Scientist: The target is a bacterial PIN domain-containing protein: MRVFLDANVIFAAAISPDGRCNALFELASAGYCALLTSPHALEETRRNITAKYPEALTRLERDLIPKLIIVGEAPVSRVNWAMEMGLPLKDAPILATAVENRADLLVTGDKKHFGSFYGQILEGVTVVDPAEAIALLLNQEKL

The starting antibody Fv, with heavy (HC) and light (LC) chains each numbered sequentially, is: VH: QVQLVQSGAEVKKPGASVKVSCKAFGYTFTSHYIHWVRQAPGQGLEWVGWINPNSGSTNYAQKFQGRVTMTRDTSISTAYMELSRLRSDDTAVYYCARHDRLKKNFDIWGQGTMVTVSS VL: DIQMTQSPSSVSASVGDRVTIACRASESIRTKLNWYQQRPGKAPQLLIYAASNLQSGVPSRFSGSGSGTDFTLTINSLQPEDFATYYCQQSYREPLTFGGGTKLEIK

The predicted pose of the binder on its target:
């Protein structure tokens, strides 16, 4: 199970160890899934933590990043496809990279820009929020 | 045992509406989307749409927009599909099916509800 | 929308035969293809998901293969209970679409 994380999910996991977003990292450690993200999403997370919650930076770098698989960014053609689906330029690379890297789930808390995609299957990727991702992963068969 | 049990057969006149129920047993009703699929006599399968029982959100195939409404009652683990302004070519067996959103398949199907639309 | 084309529309075979059913997508769906069996008067039942994975409880005489646009369902050593209609279905993009079906009849 390949699960792509948006920057806001990684950010929330870093600042809230007891939260739903951190639970995704615990599920990955338990063998329920592989967590993917892009260099762009990771840099956005670093910038936001540095600016808003710098005390979480050690947790991000030491405890969370080692649990992530950093995948290659999508080509321009895939990003253009995502913009044609209705995503703004800043969010289109997230969906594009998830599709390009054959994710099963794209997890995002950004209901404003991704809200119309929740529940839909887009080029093999299901867009979900963190709560649904956890529920789906817990309901799958273990190894 | 996991199963979906649907309401009984319906006979309707053109212009009427029909509401088919689908009751879930043996699993947490809100853990899976419910899709509706129909099959005209002697024909193949046609996707109608889905409902998320947890939020109530829906997505319908374009062909059914404006005529179909999917709802649910979580207190009795039941999904509903209502089709309005019925035509004779709406005559079909209507299935509800549980959708596994990770594996992206229909793993449990209701027994089907025959809806006959005739003048 | 992704169109799914099955061939043949029907096939006659005997118990013990090997049967292959084809399904073609109008565009690449990678491996996001399911196969269902429908016995007369019954609801469809899942056989294979993600092109080649057998659903729990499905006999090993059923197998699926393919990726991209071309997919096959193979039934080795047909049994009497296998005479049914078979549908492929793509799970790559909504609206979800089915093939037209292949009716497998006793010879």
């Amino acid at each position: 199970m390949r699960v792509f994380l948006d920057a806001n999910v990684i950010f929330a996991a870093a600042i809230s160890p007891d939260g739903r977003c951190n639970a995704l990292f615990e599920l990955a450690s338990a063998g329920y899934c592989a967590l993917l993200t892009s260099p762009h999403a990771l840099e956005e997370t670093r910038r936001n933590i540095t600016a808003k919650y710098p005390e979480a930076l050690t947790r991000l770098e030491r405890d969370l990043i080692p649990k992530l698989i950093i995948v290659g960014e999508a080509p321009v053609s895939r990003v253009n496809w995502a913009m044609e689906m209705g995503l703004p330029l800043k969010d289109a690379p997230i969906l594009a990279t998830a599709v390009e890297n054959r994710a099963d789930l794209l997890v995002t808390g950004d209901k404003k820009h991704f809200g119309s995609f929740y529940g839909q299957i887009l080029e093999g990727v299901t867009v979900v929020d963190p709560a649904e991702a956890i529920a789906l992963l817990l309901n799958q068969e273990k190894l | 045992q996991v199963q979906l049990v649907q309401s009984g057969a319906e006979v309707k006149k053109p212009g009427a509406s029909v509401k088919v129920s689908c009751k879930a047993f043996g699993y947490t009703f809100t853990s899976h989307y419910i899709h509706w699929v129909r099959q005209a006599p002697g024909q193949g399968l046609e996707w109608v749409g889905w409902i998320n029982p947890n939020s109530g959100s829906t997505n319908y195939a374009q062909k059914f927009q404006g005529r179909v409404t999917m709802t649910r009652d979580t207190s009795i683990s039941t999904a509903y599909m209502e089709l309005s302004r019925l035509r004779s070519d709406d005559t079909a067996v209507y299935y509800c099916a549980r959708h596994d959103r990770l594996k992206k398949n229909f793993d449990i199907w209701g027994q089907g509800t025959m809806v006959t639309v005739s003048s | 929308d992704i169109q799914m084309t099955q061939s043949p529309s029907s096939v006659s075979a005997s118990v013990g035969d090997r049967v292959t059913i084809a399904c073609r997508a109008s565009e690449s769906i990678r491996t996001k293809l399911n196969w269902y069996q429908q016995r007369p008067g019954k609801a469809p039942q899942l056989l294979i998901y993600a092109a080649s994975n057998l659903q729990s409880g499905v006999p090993s005489r059923f197998s699926g293969s393919g990726s991209g646009t071309d997919f096959t369902l193979t039934i080795n050593s047909l049994q009497p209970e296998d005479f049914a209609t078979y549908y492929c279905q793509q799970s790559y993009r909504e609206p979800l679409t089915f093939g037209g079906g292949t009716k497998l009849e006793i010879k």

Colleague: All the structures and binding effects here come from computation, not measurement.

Scientist: The first trial pairs LC Tyr92Asp with LC Arg93Phe. The tyrosine rests against target Glu123 and Gly124, hydrogen bonding with both, and the arginine forms a salt bridge with Glu123. Is this an improvement over the start, our reference?

Colleague: No, it's predicted to be a large step backward. No reliable binding pose emerges. Removing a positive charge and adding a negative one near target Glu123 may be costly, but this trial cannot separate the mutations.

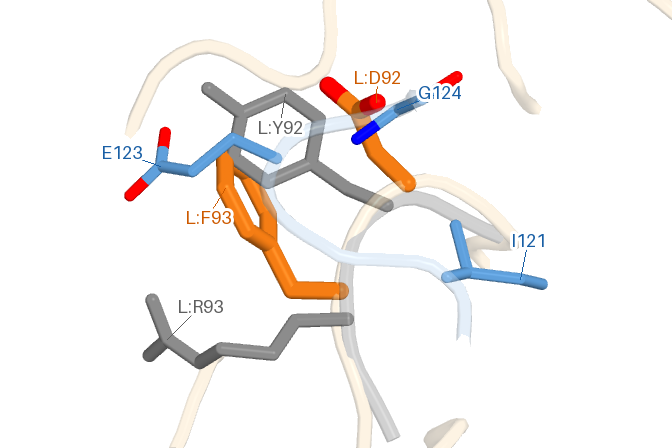
LC Tyr92Asp and Arg93Phe, with old side chains in gray, new ones in orange, and target Ile121, Glu123 and Gly124 in blue. In every panel, a dashed line is a polar contact in that particular model; the text goes by what most predictions agree on, which may be fewer bonds.

Scientist: HC Tyr33 lies against target Gly119, and HC Arg101 against target Leu136. Would you label HC Tyr33His with Arg101His a gain, a loss or neutral?

Colleague: A large predicted loss. The antibody cannot be placed with confidence. The shorter histidines may fail to reach those partners, though either mutation could be responsible.

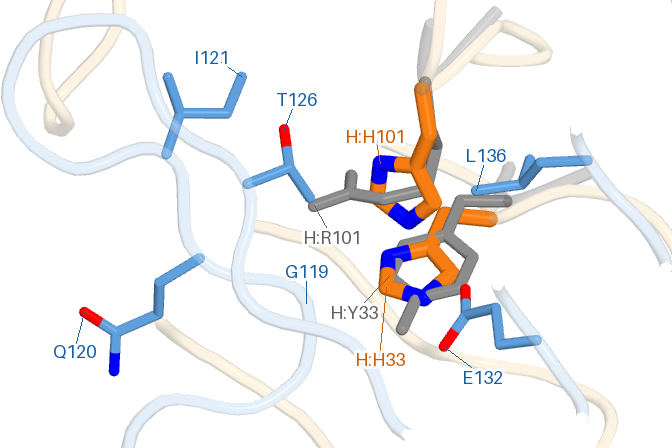
HC Tyr33His and Arg101His, with target Gly119, Glu132 and Leu136.

Scientist: Take LC Tyr92Asp alone, replacing the ring against target Glu123 and Gly124. Does it raise, lower or preserve binding?

Colleague: It sharply lowers predicted binding, again leaving no dependable pose. This mutation is therefore damaging even with LC Arg93 present. Aspartate probably gives up the ring's packing while repelling target Glu123.

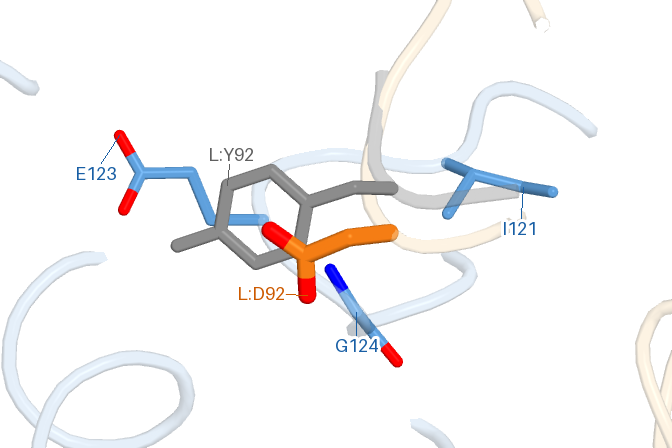
LC Tyr92Asp, with target Ile121, Glu123 and Gly124.

Scientist: HC Leu102 nestles among target Met1, Leu105, Leu136 and Gln140. Is HC Leu102Phe expected to keep, gain or lose binding?

Colleague: It's expected to lose binding, so the start remains the reference. Phenylalanine keeps most of those partners and adds target Asp104 and Leu137, but leaves Leu136. This largely hydrophobic patch may fit a branched side chain better than a flat ring.

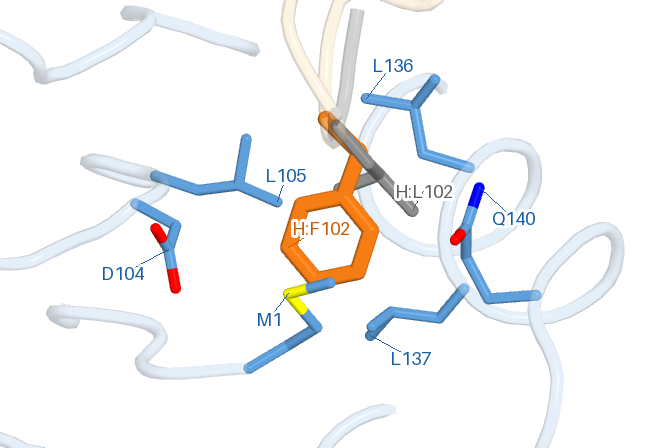
HC Leu102Phe, with target Met1, Asp104, Leu105, Leu136, Leu137 and Gln140.

Scientist: Next come HC His99Ile and Arg101Gly. The histidine grazes target Ile121, while the arginine leans on target Leu136. Does the pair weaken or strengthen the association?

Colleague: It strengthens the modelled association and becomes the reference. Neither new residue holds a lasting contact. The pose shifts, and HC Lys104 loses its hydrogen bonds to target Thr126 and the backbones of Asp104 and Gly124. The contacts don't explain the gain, although glycine's flexibility might let the loop settle differently.

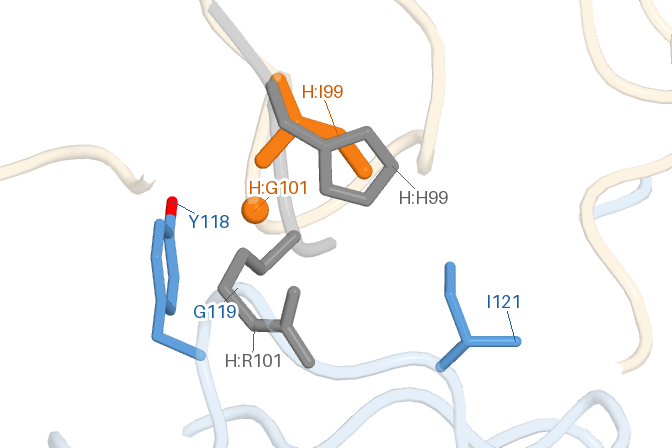
HC His99Ile and Arg101Gly near target Tyr118, Gly119 and Ile121, with the old binder laid onto the new pose.

Scientist: HC Tyr33 still touches target Gly119. Will HC Tyr33Trp let the antibody engage more strongly?

Colleague: No, about as strongly in the prediction, and the reference stands. Tryptophan covers target Gly119 and Gln120, and LC Arg30 gains a hydrogen bond to the backbone of target Glu123. Tyrosine may already supply most of the useful packing here.

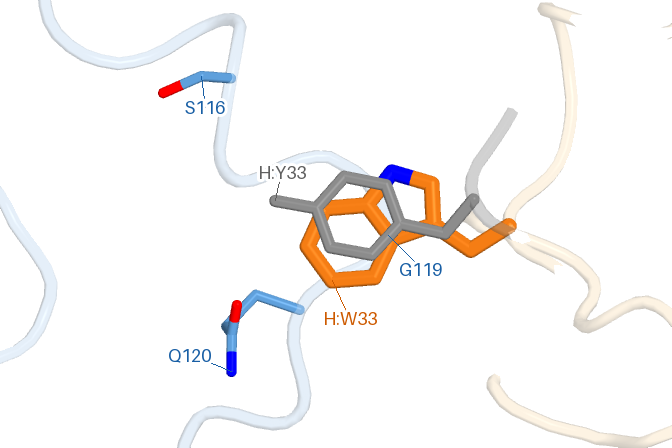
HC Tyr33Trp, with target Ser116, Gly119 and Gln120.

Scientist: HC Asn52Pro and Ile99Gln replace residues with no consistent target contact. Do they improve on the reference?

Colleague: No, they're a major computed setback, with no trustworthy pose. Proline could distort its loop, or glutamine could be poorly accommodated, but their effects can't be told apart.

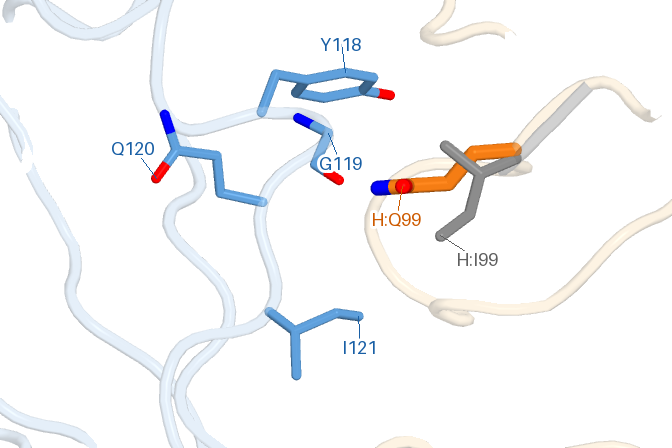
HC Ile99Gln near target Tyr118, Gly119, Gln120 and Ile121, with the variant laid onto the reference pose.

Scientist: In the shifted reference, HC Leu102 has no regular partner on the target. Is HC Leu102Tyr a gain, a loss or neutral?

Colleague: Neutral, as modelled, so leucine stays. Tyrosine reaches target Tyr118 and Val128, and LC Arg30 again bonds to the backbone of target Glu123. The cost of settling a larger, more polar side chain may offset these contacts.

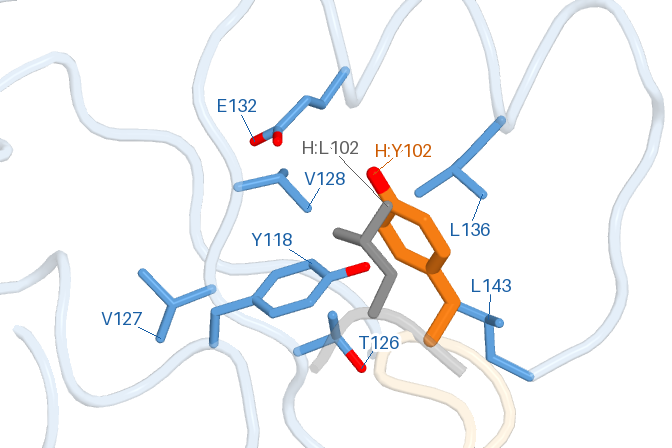
HC Leu102Tyr, with target Tyr118, Val128 and Leu136.

Scientist: Neither HC Gly101 nor LC Asn53 touches the target steadily. Does HC Gly101Met with LC Asn53Thr raise, lower or preserve binding?

Colleague: It preserves predicted binding, and neither mutation is kept. Methionine lies against target Gly119 and Leu136, the threonine finds no stable partner, and HC Lys104 regains its bond to the backbone of target Asp104. The added contacts bring no evident benefit, perhaps because ordering a flexible methionine has a price.

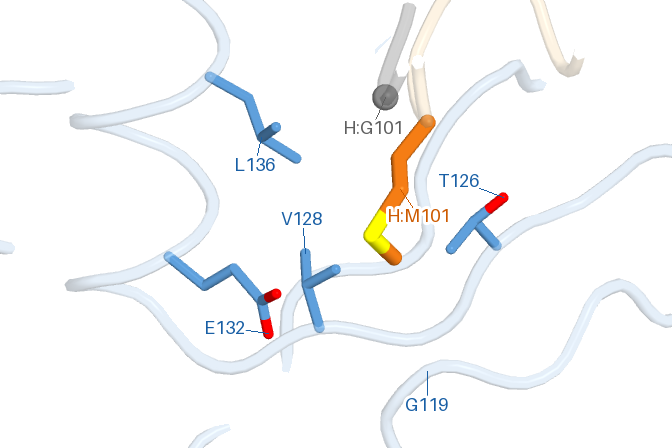
HC Gly101Met near target Gly119 and Leu136, with the old binder laid onto the new pose.

Scientist: HC Ile99 lacks a persistent contact too. Should we expect HC Ile99Phe to keep, gain or lose binding?

Colleague: It's expected to keep it, leaving the reference unchanged. The ring meets target Ile121, a reasonable hydrophobic match that apparently adds little.

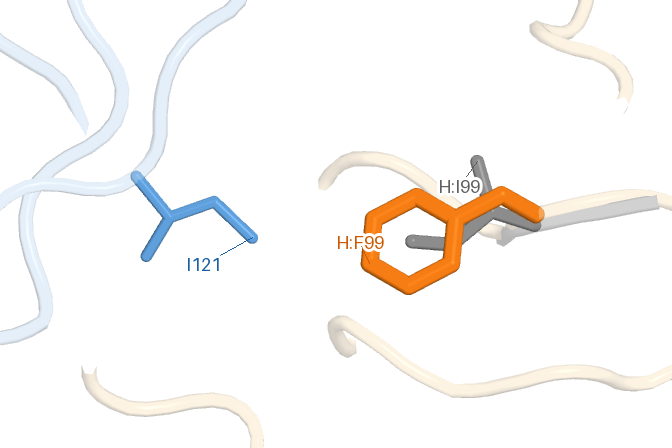
HC Ile99Phe near target Ile121, with the old binder laid onto the new pose.

Scientist: Now consider LC Thr31Trp with Ser91Ile. The threonine has no sustained contact, and the serine only brushes target Ile121. Do they weaken or strengthen the association?

Colleague: They greatly weaken it in the prediction, and no convincing pose is found. Both add bulk, which might crowd the interface or the antibody's own loops, but neither can be singled out.

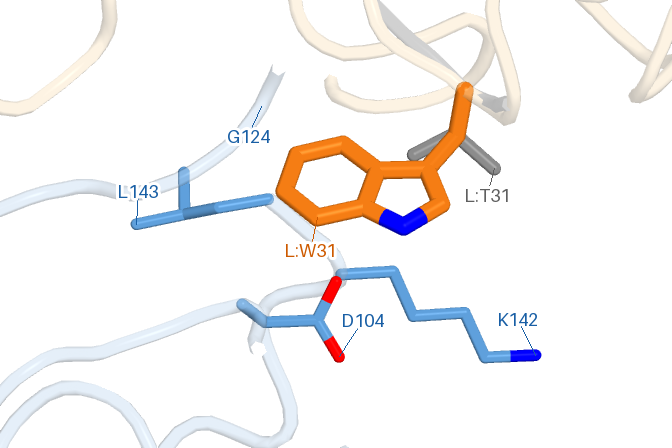
LC Thr31Trp near target Asp104, Gly124, Lys142 and Leu143, with the variant laid onto the reference pose.

Scientist: HC Ser55 has no settled contact with the target. Will HC Ser55Lys make the antibody engage more strongly?

Colleague: Yes, more strongly by computation, and this becomes the reference. Lysine forms a salt bridge with target Asp129. Its length and positive charge probably let it use an acidic site beyond serine's reach.

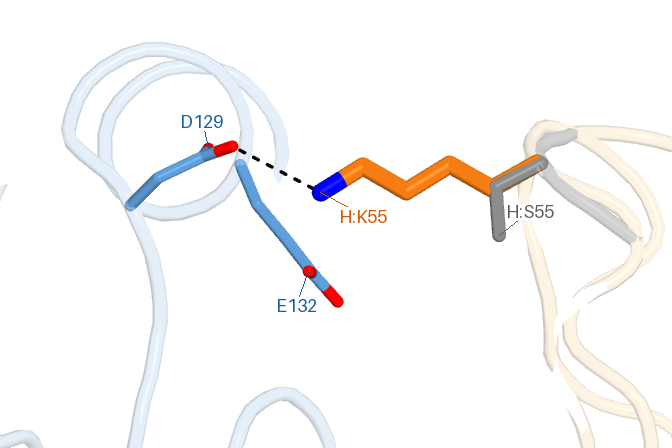
HC Ser55Lys near target Asp129 and Glu132, with the old binder laid onto the new pose.

Scientist: In this reference, HC Ile99 still lacks a partner and HC Gly101 just skims target Leu136. Is HC Ile99His with Gly101Gln an improvement?

Colleague: Yes, a predicted improvement, and both are carried forward. The restored histidine only grazes target Ile121. Glutamine hydrogen bonds to the backbone of target Gly119, uses its own backbone to bond with Thr126, and rests on Leu136. HC Lys104 recovers its bonds to the backbones of target Asp104 and Gly124, and trades packing on Thr126 for a hydrogen bond. This polar network plausibly explains the gain, though the trial isolates neither mutation.

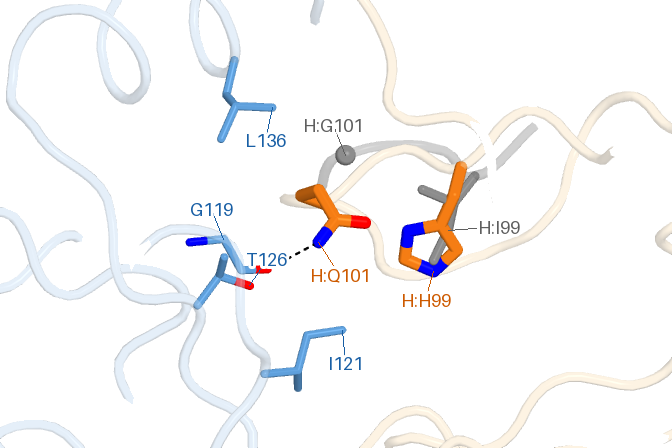
HC Ile99His and Gly101Gln, with target Gly119, Ile121, Thr126 and Leu136.

Scientist: LC Glu94 now lies against target Gln120 and Ile121, bonding to the latter's backbone through both its own backbone and its side chain. Is LC Glu94Tyr a gain, a loss or neutral?

Colleague: A large computed loss. Tyrosine keeps the packing but loses those hydrogen bonds, and HC Trp50 and Asn59 lose contact with target Gln120. New contacts from HC Gln101, LC Lys32 and LC Tyr92 don't compensate. Glutamate probably anchors this target strand in a way the bulky ring cannot.

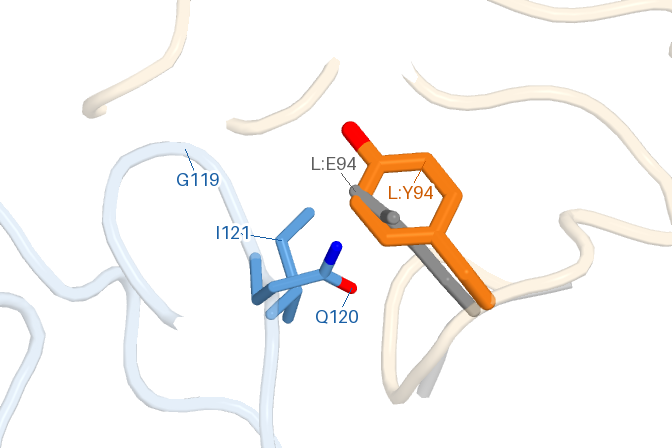
LC Glu94Tyr, with target Gly119, Gln120 and Ile121.

Scientist: Which design is best overall?

Colleague: The one from the thirteenth trial, predicted to bind far better than the start. With HC His99 restored, its net mutations are HC Ser55Lys and Arg101Gln: VH: QVQLVQSGAEVKKPGASVKVSCKAFGYTFTSHYIHWVRQAPGQGLEWVGWINPNKGSTNYAQKFQGRVTMTRDTSISTAYMELSRLRSDDTAVYYCARHDQLKKNFDIWGQGTMVTVSS VL: DIQMTQSPSSVSASVGDRVTIACRASESIRTKLNWYQQRPGKAPQLLIYAASNLQSGVPSRFSGSGSGTDFTLTINSLQPEDFATYYCQQSYREPLTFGGGTKLEIK

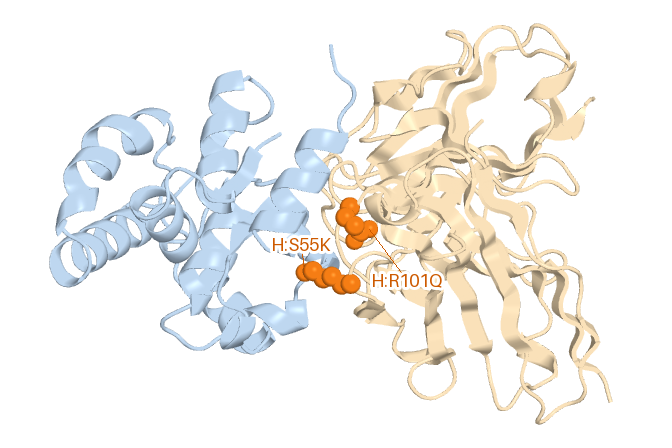
The final complex, with the target pale blue, the binder pale orange, and the HC Ser55Lys and Arg101Gln side chains as orange spheres.

Scientist: What does this target want from a binder?

Colleague: The predictions favor hydrogen bonds and close packing along target Gly119 to Thr126. These come from an aromatic LC Tyr92, a hydrogen-bond-accepting LC Glu94, and the long polar HC Gln101 and Lys104. They also favor positive charges facing the target's acids: HC Lys55 at Asp129, LC Arg93 at Glu123 and LC Lys32 at Asp104. The rings of HC Tyr33 and Trp50 cover target Gly119, while aliphatic HC Leu102 suits the patch around target Leu105 and Leu136.

They disfavor aspartate at LC 92, tyrosine at LC 94 and, in the starting pose, phenylalanine at HC 102. Other warnings apply only to pairs: histidines at HC 33 and 101, HC Pro52 with Gln99, and LC Trp31 with Ile91. Larger side chains that mainly add packing bring no predicted gain here, so matching charges and satisfying the target's backbone groups look more promising.